# Fitting a nanobody to an integrase domain

How can a binder cover exposed hydrophobic side chains while also satisfying the backbone groups and charges around them? That is the problem posed by this site, a patch of strands, helices and loops on an integrase DNA-binding domain-containing protein from Roseomonas mucosa.

Target sequence: MKVRALLAKGEAKRTSDGGNLYLVVTGPETGNWALRYMREGKAREMGLGAAVLDGRGAGLTLAEARDEAARLVRILRDGGDPLAVWIGME

Starting nanobody (VHH): QVQLQESGGGLVQAGGSLRLSCAASGSVSGINRMDWDRQAPGKQRELVATILPLGSTKYADSVKGRFTISRDNAKNTVYLQMNSLKPEDTAVYYCNANVSLDDGGYENYWGQGTQVTVSS

Computed backbone of the complex, before any changes:
């Protein structure tokens, strides 16, 4: 995935990273990571946060987004629900 | 859906501290991430702090080491502890929640904003 080029182009679209992770571009230099998955016959989507290129600021780089997505997908593969993580994290 | 109510803003002298709260109500089971943003007059909205679904936190460079985002899941509330405040922190602070929808998408819900004013 060429995140810099997608953000610079600014075309509103969703681009797959080849798995459950998507980059959602909403305008010039404006993108967000999303996780898409199927559970119990329903499509679900989670917004994972803003996309950044250099690891500065409050957003996620591609590597950070891939790591978060992989951890959430593991919960799904283990029979859990990634959405329940927010409520159940204590 | 989800309603967000911010509180804790106000006027404080430089070097002071404030604690913002954002209480979520409604269909809170769909929340998977919460953020604090801010917008100063004449500036674009800036992402200040976020808690990711798995509990990791991220901060804008301008607030790192001074601000701490946290959550209390029993109260469906996130906090922003703001220490060592500077005049440039003056802004309206907004709470945002990312909520997964039953139809397979997600939406971001915003609070009304709370004014933080830091005097020199």
């Amino acid at each position: 995935m060429k995140v810099r080029a997608l953000l610079a182009k600014g075309e509103a679209k969703r681009t797959s990273d080849g798995g459950n992770l998507y980059l959602v571009v909403t305008g010039p230099e404006t993108g967000n990571w999303a996780l898409r998955y199927m559970r119990e016959g329903k499509a679900r989507e989670m917004g994972l946060g803003a996309a950044v290129l250099d690891g500065r600021g409050a957003g996620l780089t591609l590597a950070e987004a891939r790591d978060e997505a992989a951890r959430l997908v593991r919960i799904l593969r283990d029979g859990g629900d990634p959405l329940a993580v927010w409520i159940g994290m204590e | 859906q989800v309603q967000l109510q911010e509180s804790g803003g106000g006027l404080v002298q430089a070097g002071g501290s404030l604690r913002l709260s954002c209480a979520a109500s409604g269909s809170v089971s769909g929340i998977n991430r919460m953020d604090w943003d801010r917008q100063a007059p004449g500036k674009q909205r800036e992402l200040v702090a976020t808690i990711l679904p798995l509990g990791s936190t991220k901060y804008a460079d301008s607030v790192k080491g001074r601000f701490t985002i946290s959550r209390d899941n029993a109260k469906n509330t996130v906090y922003l502890q703001m220490n060592s405040l500077k005049p440039e922190d003056t802004a309206v602070y907004y709470c945002n929640a990312n909520v997964s929808l039953d139809d397979g998408g997600y939406e971001n819900y915003w609070g009304q904003g709370t004014q933080v004013t830091v005097s020199s």

Every structure and binding effect described here is a computational prediction, not a measurement. Numbering runs sequentially along each chain and follows no antibody scheme. Each trial makes one replacement in the working design, the best binder so far.

## R33Y

In the binder's CDR1, Arg33 hydrogen-bonds to the backbone of target Gly47 and lies against Leu48 and Gly49. Is the R33Y variant predicted to bind more strongly?

Yes, it appears to, and it becomes the working design. Tyr33 gives up the hydrogen bond but covers all three residues. Glycines leave this strand exposed, which probably suits a flat ring.

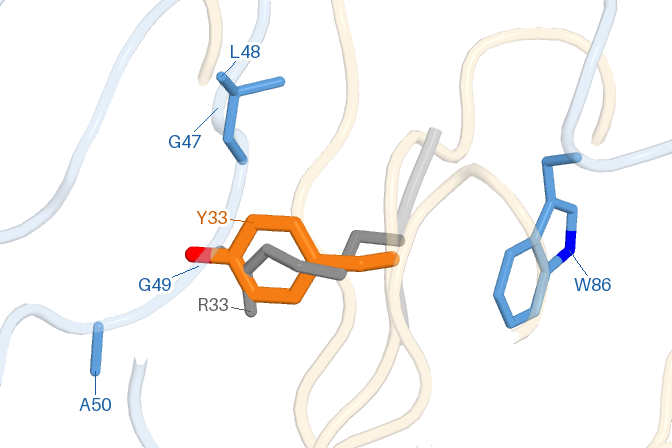
R33Y beside target Gly47, Leu48 and Gly49, with the old side chain gray, the new one orange and target residues blue. Each close-up shows one of several predicted models, with close polar atoms joined by dashes; a bond that most other predictions lack is treated as absent in the text.

## S29K

Ser29, in the binder's CDR1, only grazes target Leu83 and Ile87. In what direction, if any, would S29K move predicted binding?

It stays put, so serine remains. Lys29 merely brushes Ile87, a nonpolar neighbor with little to offer its charge.

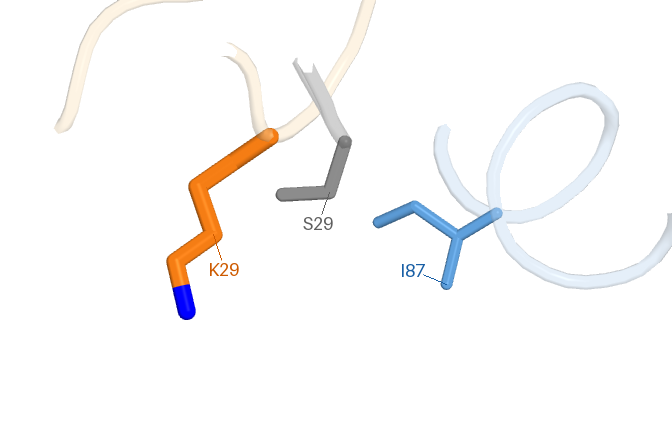
S29K near target Ile87.

## G30H

The binder's Gly30, also in CDR1, hardly reaches target Leu83. Would G30H strengthen the modelled grip?

No, binding stays roughly where it was, and glycine is kept. His30 rests on target Leu83 and Ile87, but the binder loses contacts with Trp86 and Glu45, perhaps cancelling the gain.

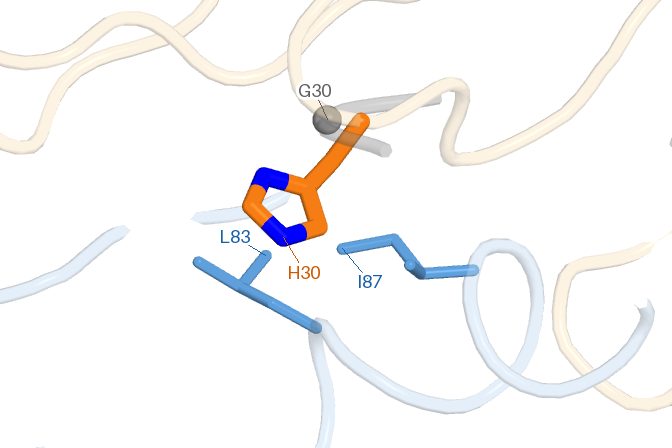
G30H with target Leu83 and Ile87.

## L54P

Leu54, in the binder's CDR2, packs against the target's helical Glu68, Arg71, Leu72 and Val85, and its backbone hydrogen-bonds to Glu68. Is predicted binding lost with L54P?

Yes, it declines, and leucine stays. Pro54 only skims target Arg71. Proline has a short reach and no backbone NH to donate, which likely explains the lost packing and hydrogen bond.

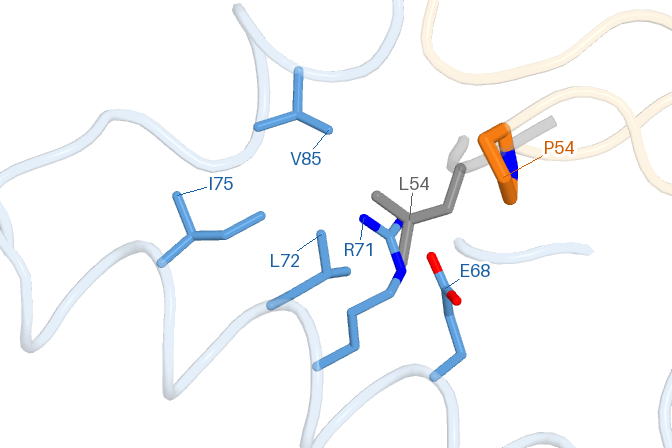
L54P facing target Glu68, Arg71, Leu72 and Val85.

## I31Y

The binder's Ile31, in CDR1, leans on target Trp86. Can the I31Y variant out-bind the working design in the prediction?

No, it ties and is set aside. Tyr31 also leans on Trp86, while binder Ile51 loses touch with it. The larger ring seems to redistribute packing without improving it.

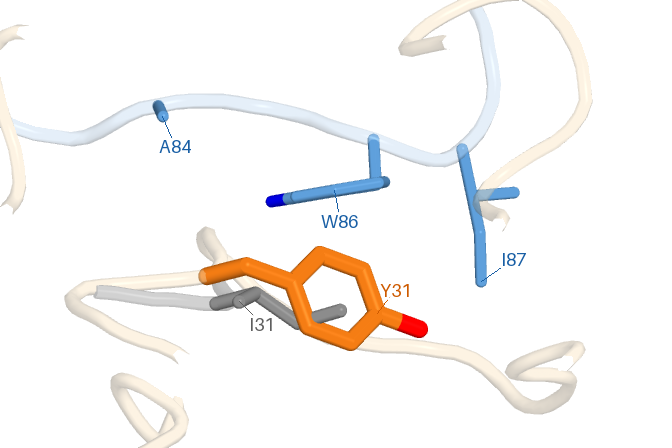
I31Y against target Trp86, with Ala84 and Ile87.

## I51K

Ile51, in the binder's CDR2, is another partner of target Trp86. Is the I51K variant predicted to bind more strongly?

No, it appears comparable, so isoleucine stays. Lys51 still meets Trp86, plausibly because its hydrocarbon stem can stand in for the old side chain.

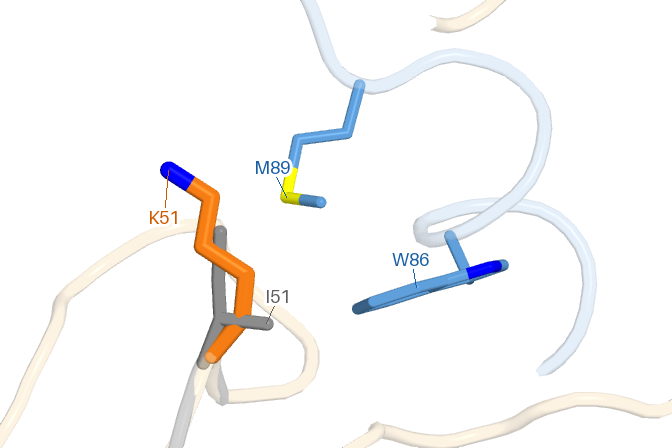
I51K with target Trp86 and Met89.

## L54W

Binder Leu54 contacts target Arg71, Leu72 and Val85, as well as hydrogen-bonding to Glu68. Which way, if at all, would L54W move computed binding?

Sharply downward, so leucine is retained. Trp54 reaches target Ile75 but loses Glu68, and hydrogen bonds to the target's Trp86 and Gly47 disappear elsewhere. The bulky double ring may force the binder out of its seat.

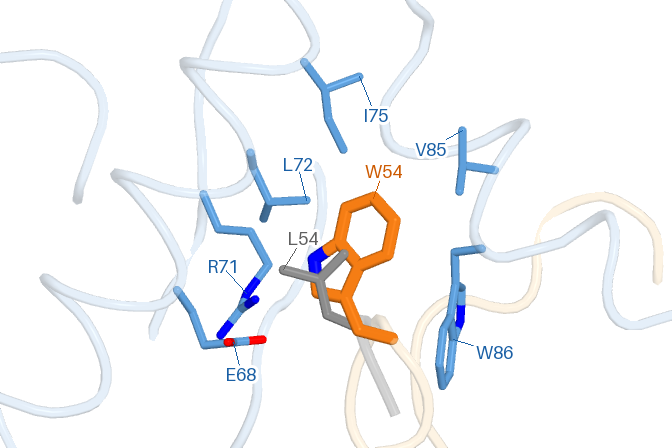
L54W among target Glu68, Arg71, Leu72, Ile75 and Val85.

## Y59V

Tyr59, in the binder's CDR2, now makes only glancing contact with the target loop at Gly57 and Ala58. Would Y59V tighten the predicted grip?

No, it is about the same, and tyrosine stays. Val59 brushes the same two residues, suggesting that the ring contributes little to this interface.

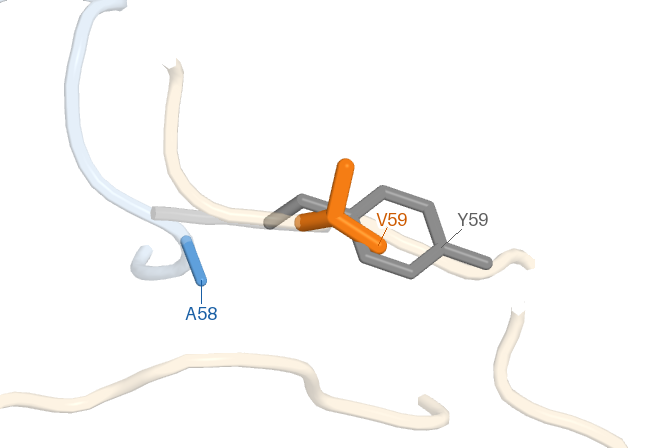
Y59V near target Ala58.

## S56A

The binder's Ser56, in CDR2, sits just within reach of target Arg71. Does S56A cost any predicted binding?

No, binding is preserved, though without a gain serine remains. Ala56 has no lasting target contact, so the hydroxyl is apparently dispensable.

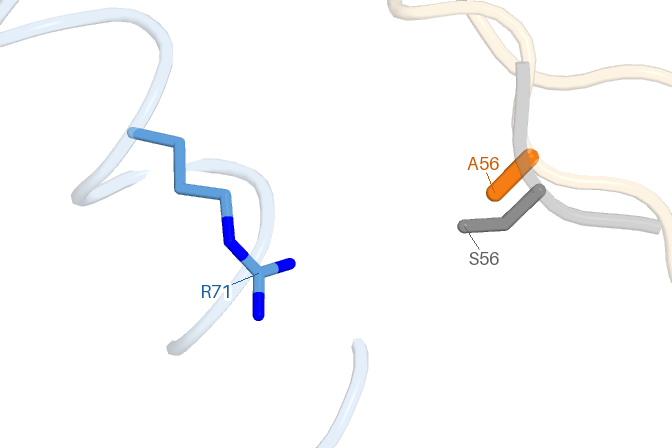
S56A near target Arg71.

## Y33E

Binder Tyr33 covers the target strand from Gly47 to Gly49. Can the Y33E variant out-bind the working design in the model?

No, it falls far short, and tyrosine stays. Glu33 only grazes the strand and target Trp86. Ring packing is gone, and a carboxylate is probably costly to strip of water where no positive partner meets it.

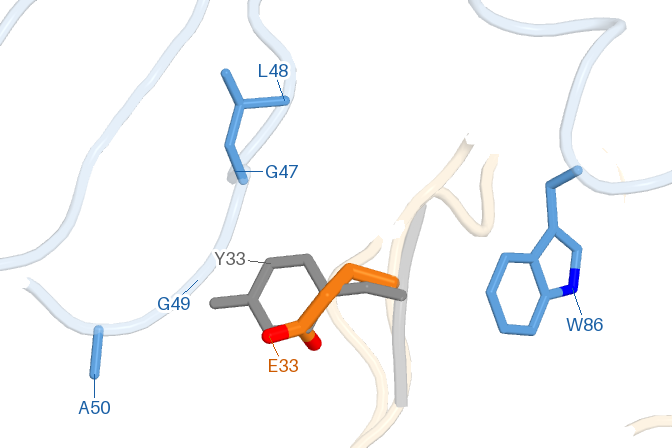
Y33E over target Gly47, Leu48 and Gly49, with Trp86.

## I31L

The binder's Ile31 sets its branched side chain against target Trp86. Is the I31L variant expected to bind more strongly?

No, it appears comparable and is not adopted. Leu31 engages Trp86 through a backbone hydrogen bond instead, while other Trp86 contacts come and go. The two isomers seem to serve equally well.

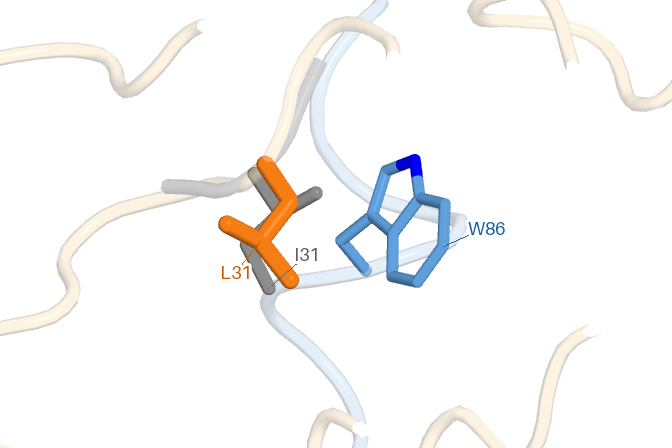
I31L beside target Trp86.

## P53I

Pro53, in the binder's CDR2, rests on target Met46 and Leu48. In what direction, if any, would P53I move predicted binding?

Upward, and the replacement joins Tyr33 in the working design. Ile53 keeps target Met46 and trades Leu48 for Leu72 and Trp86. Its branched side chain likely fills the hydrophobic space between strand and helices better than proline does.

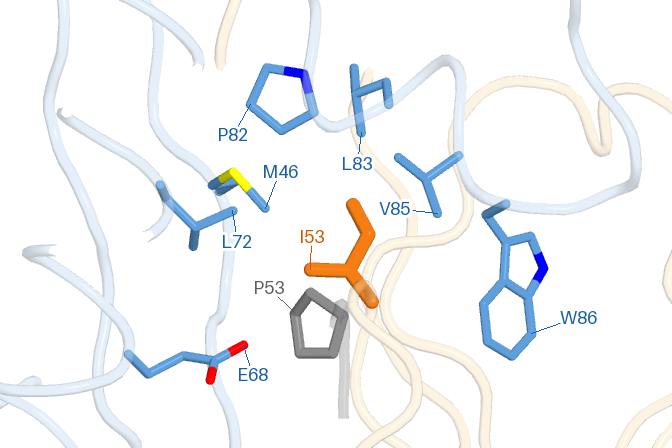
P53I among target Met46, Leu72, Val85 and Trp86.

## L52Q

The binder's Leu52, in CDR2, packs against Leu60 in a target loop. Would L52Q strengthen the computed grip?

No, it weakens it, so leucine stays. Gln52 still touches Leu60, but a polar amide is probably a poorer match for that hydrocarbon. Binder Asp61 also loses its contacts with target Arg56.

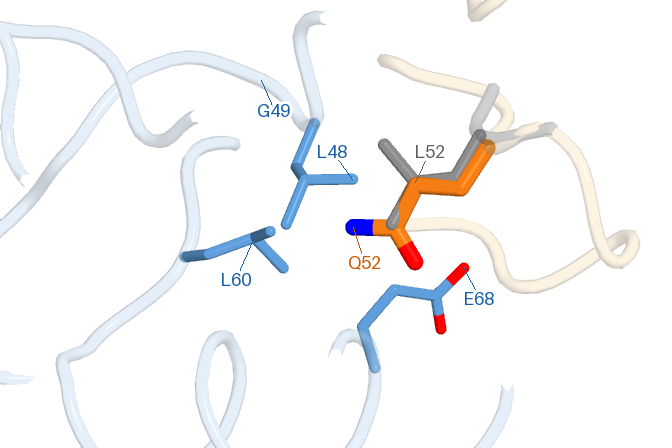
L52Q with target Leu48, Leu60 and Glu68.

## Y33K

The ring of binder Tyr33 lies along target Gly47, Leu48 and Gly49. Is predicted binding lost with Y33K?

Yes, it declines, and tyrosine is kept. Lys33 holds Leu48 and Gly49 but not Gly47, and CDR3 loses hydrogen bonds to the target's Glu45 and Asn32. Arginine, glutamate and lysine all trail tyrosine, suggesting a preference for a broad, uncharged face.

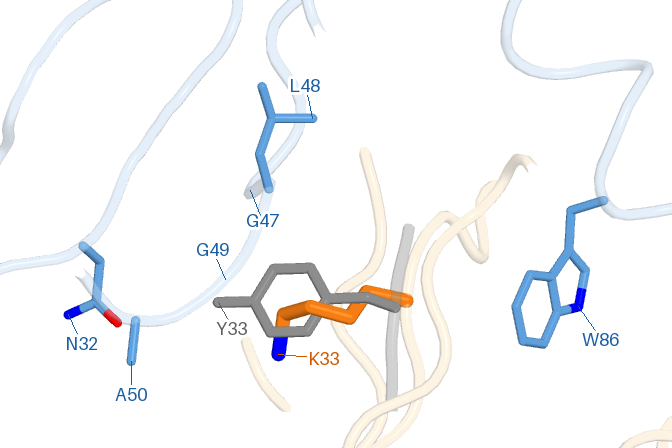
Y33K over target Gly47, Leu48 and Gly49.

## I51H

In the current working design, binder Ile51 has no persistent target contact. Can the I51H variant come out ahead in predicted binding?

No, it ties, leaving isoleucine in place. His51 just brushes target Trp86. Together with the lysine result, this points to a tolerant position.

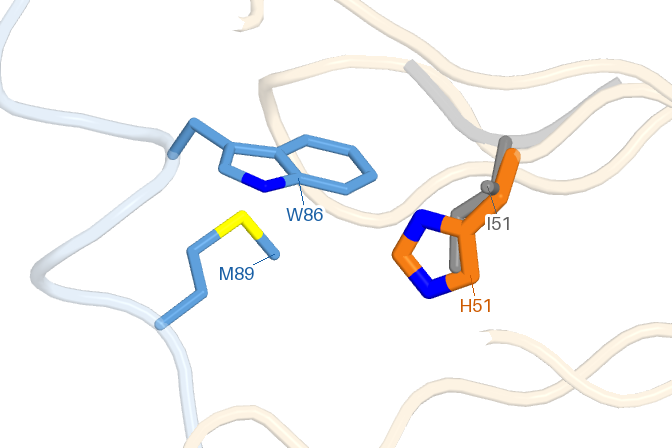
I51H near target Trp86 and Met89.

## S56G

Binder Ser56 now lightly touches target Glu68 and Arg71. Is the S56G variant predicted to bind more strongly?

No, it appears comparable, and serine stays. Gly56 makes no regular target contact and the rest of the interface is unchanged, so this side chain seems to carry little weight.

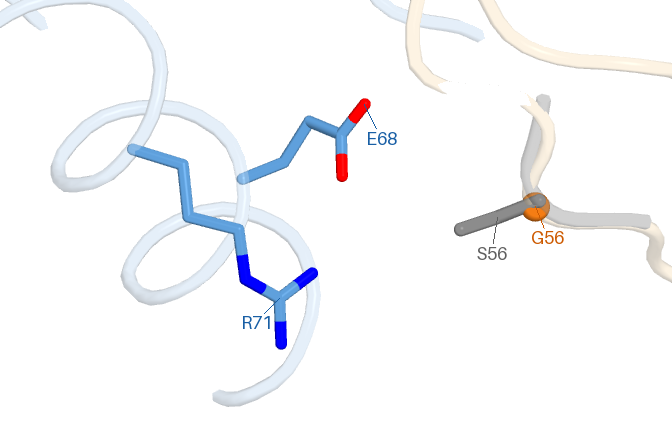
S56G near target Glu68 and Arg71.

## L54F

Now next to Ile53, the binder's Leu54 packs against target Arg71, Leu72 and Val85. Which way, if at all, would L54F move modelled binding?

Upward, and it enters the working design. Phe54 keeps those partners and adds target Ile75. Tryptophan reaches the same four residues yet fares far worse, so these contacts alone cannot explain the gain. A single ring may fit where a double ring crowds, although tryptophan was tried only beside Pro53.

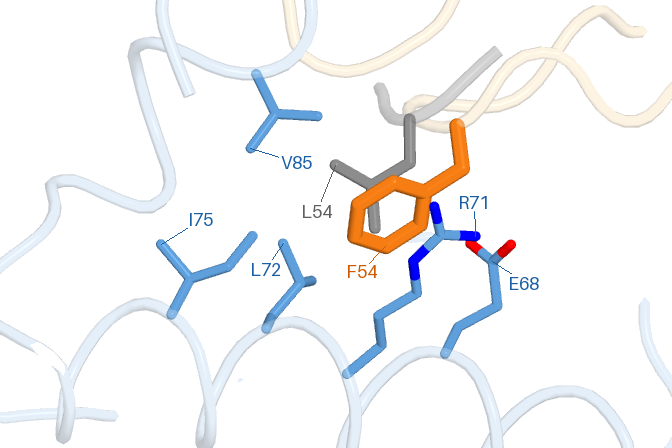
L54F against target Arg71, Leu72, Ile75 and Val85.

## I31A

Binder Ile31 is one of several residues gathered around target Trp86. Would I31A strengthen the predicted grip?

No, it weakens it, and isoleucine remains. Ala31 still touches Trp86, but the binder's Ile51 and Val78 lose their packing there and its Arg71 loses a hydrogen bond. Since leucine and tyrosine are tolerated, the cluster probably needs some bulk here.

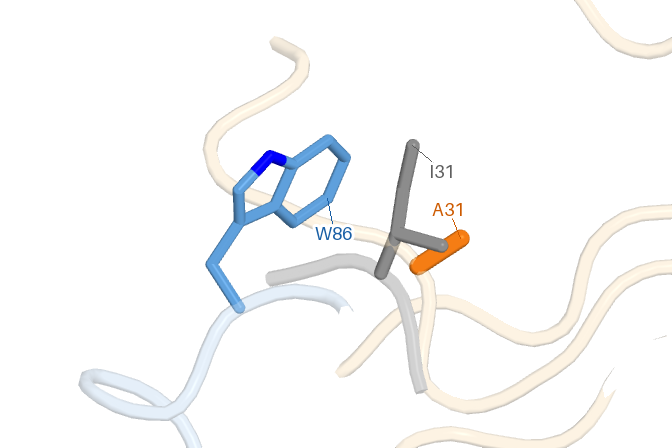
I31A beside target Trp86.

## M34L

Met34, in the binder's CDR1, also rests on target Trp86. Does predicted binding suffer with M34L?

No, it is preserved but not improved, so methionine stays. Leu34 scarcely reaches Trp86, while binder Ser29 settles against target Ile87, possibly compensating.

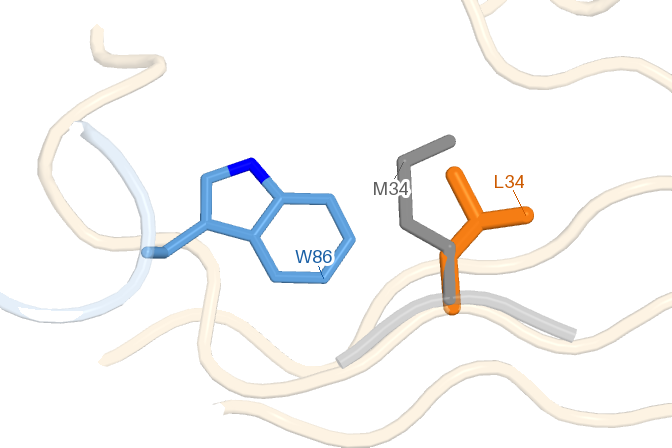
M34L near target Trp86.

## The final design

The best design overall carries R33Y, P53I and L54F. It is predicted to bind far better than the starting nanobody, and its interface is modelled with confidence.

Final sequence: QVQLQESGGGLVQAGGSLRLSCAASGSVSGINYMDWDRQAPGKQRELVATILIFGSTKYADSVKGRFTISRDNAKNTVYLQMNSLKPEDTAVYYCNANVSLDDGGYENYWGQGTQVTVSS

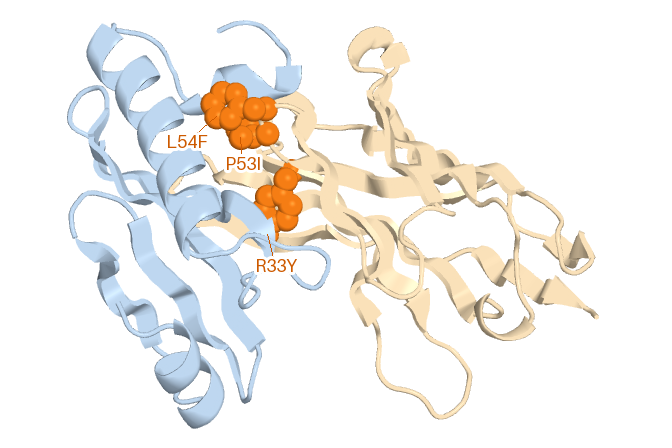
The final complex, with the target pale blue, the binder pale orange and the side chains that differ from the start as orange spheres.

## What this target wants from a binder

The predictions favor well-fitted, uncharged side chains at the center of the site. Binder position 33 does best with tyrosine lying on target Gly47 to Gly49. In CDR2, they favor leucine at 52 against target Leu60, isoleucine at 53 against Val85 and Trp86, and phenylalanine at 54 against the target's Arg71, Leu72, Ile75 and Val85.

Target Trp86 is a hub, surrounded by the binder's Ile31, Met34, Ile51, Ile53, Arg71 and Val78, and position 31 appears to need more bulk than alanine offers. The final model also has salt bridges from binder Lys58 to target Glu64 and binder Asp61 to target Arg56, plus CDR3 hydrogen bonds along the target's strands, though no trial tests these directly.

The predictions argue against charge at binder position 33, especially glutamate, against glutamine at 52, and against proline or tryptophan at 54. The replacements tried at 29, 30, 34, 51, 56 and 59 make little predicted difference. Overall, the models favor matching size and chemistry to each patch over simply adding contacts.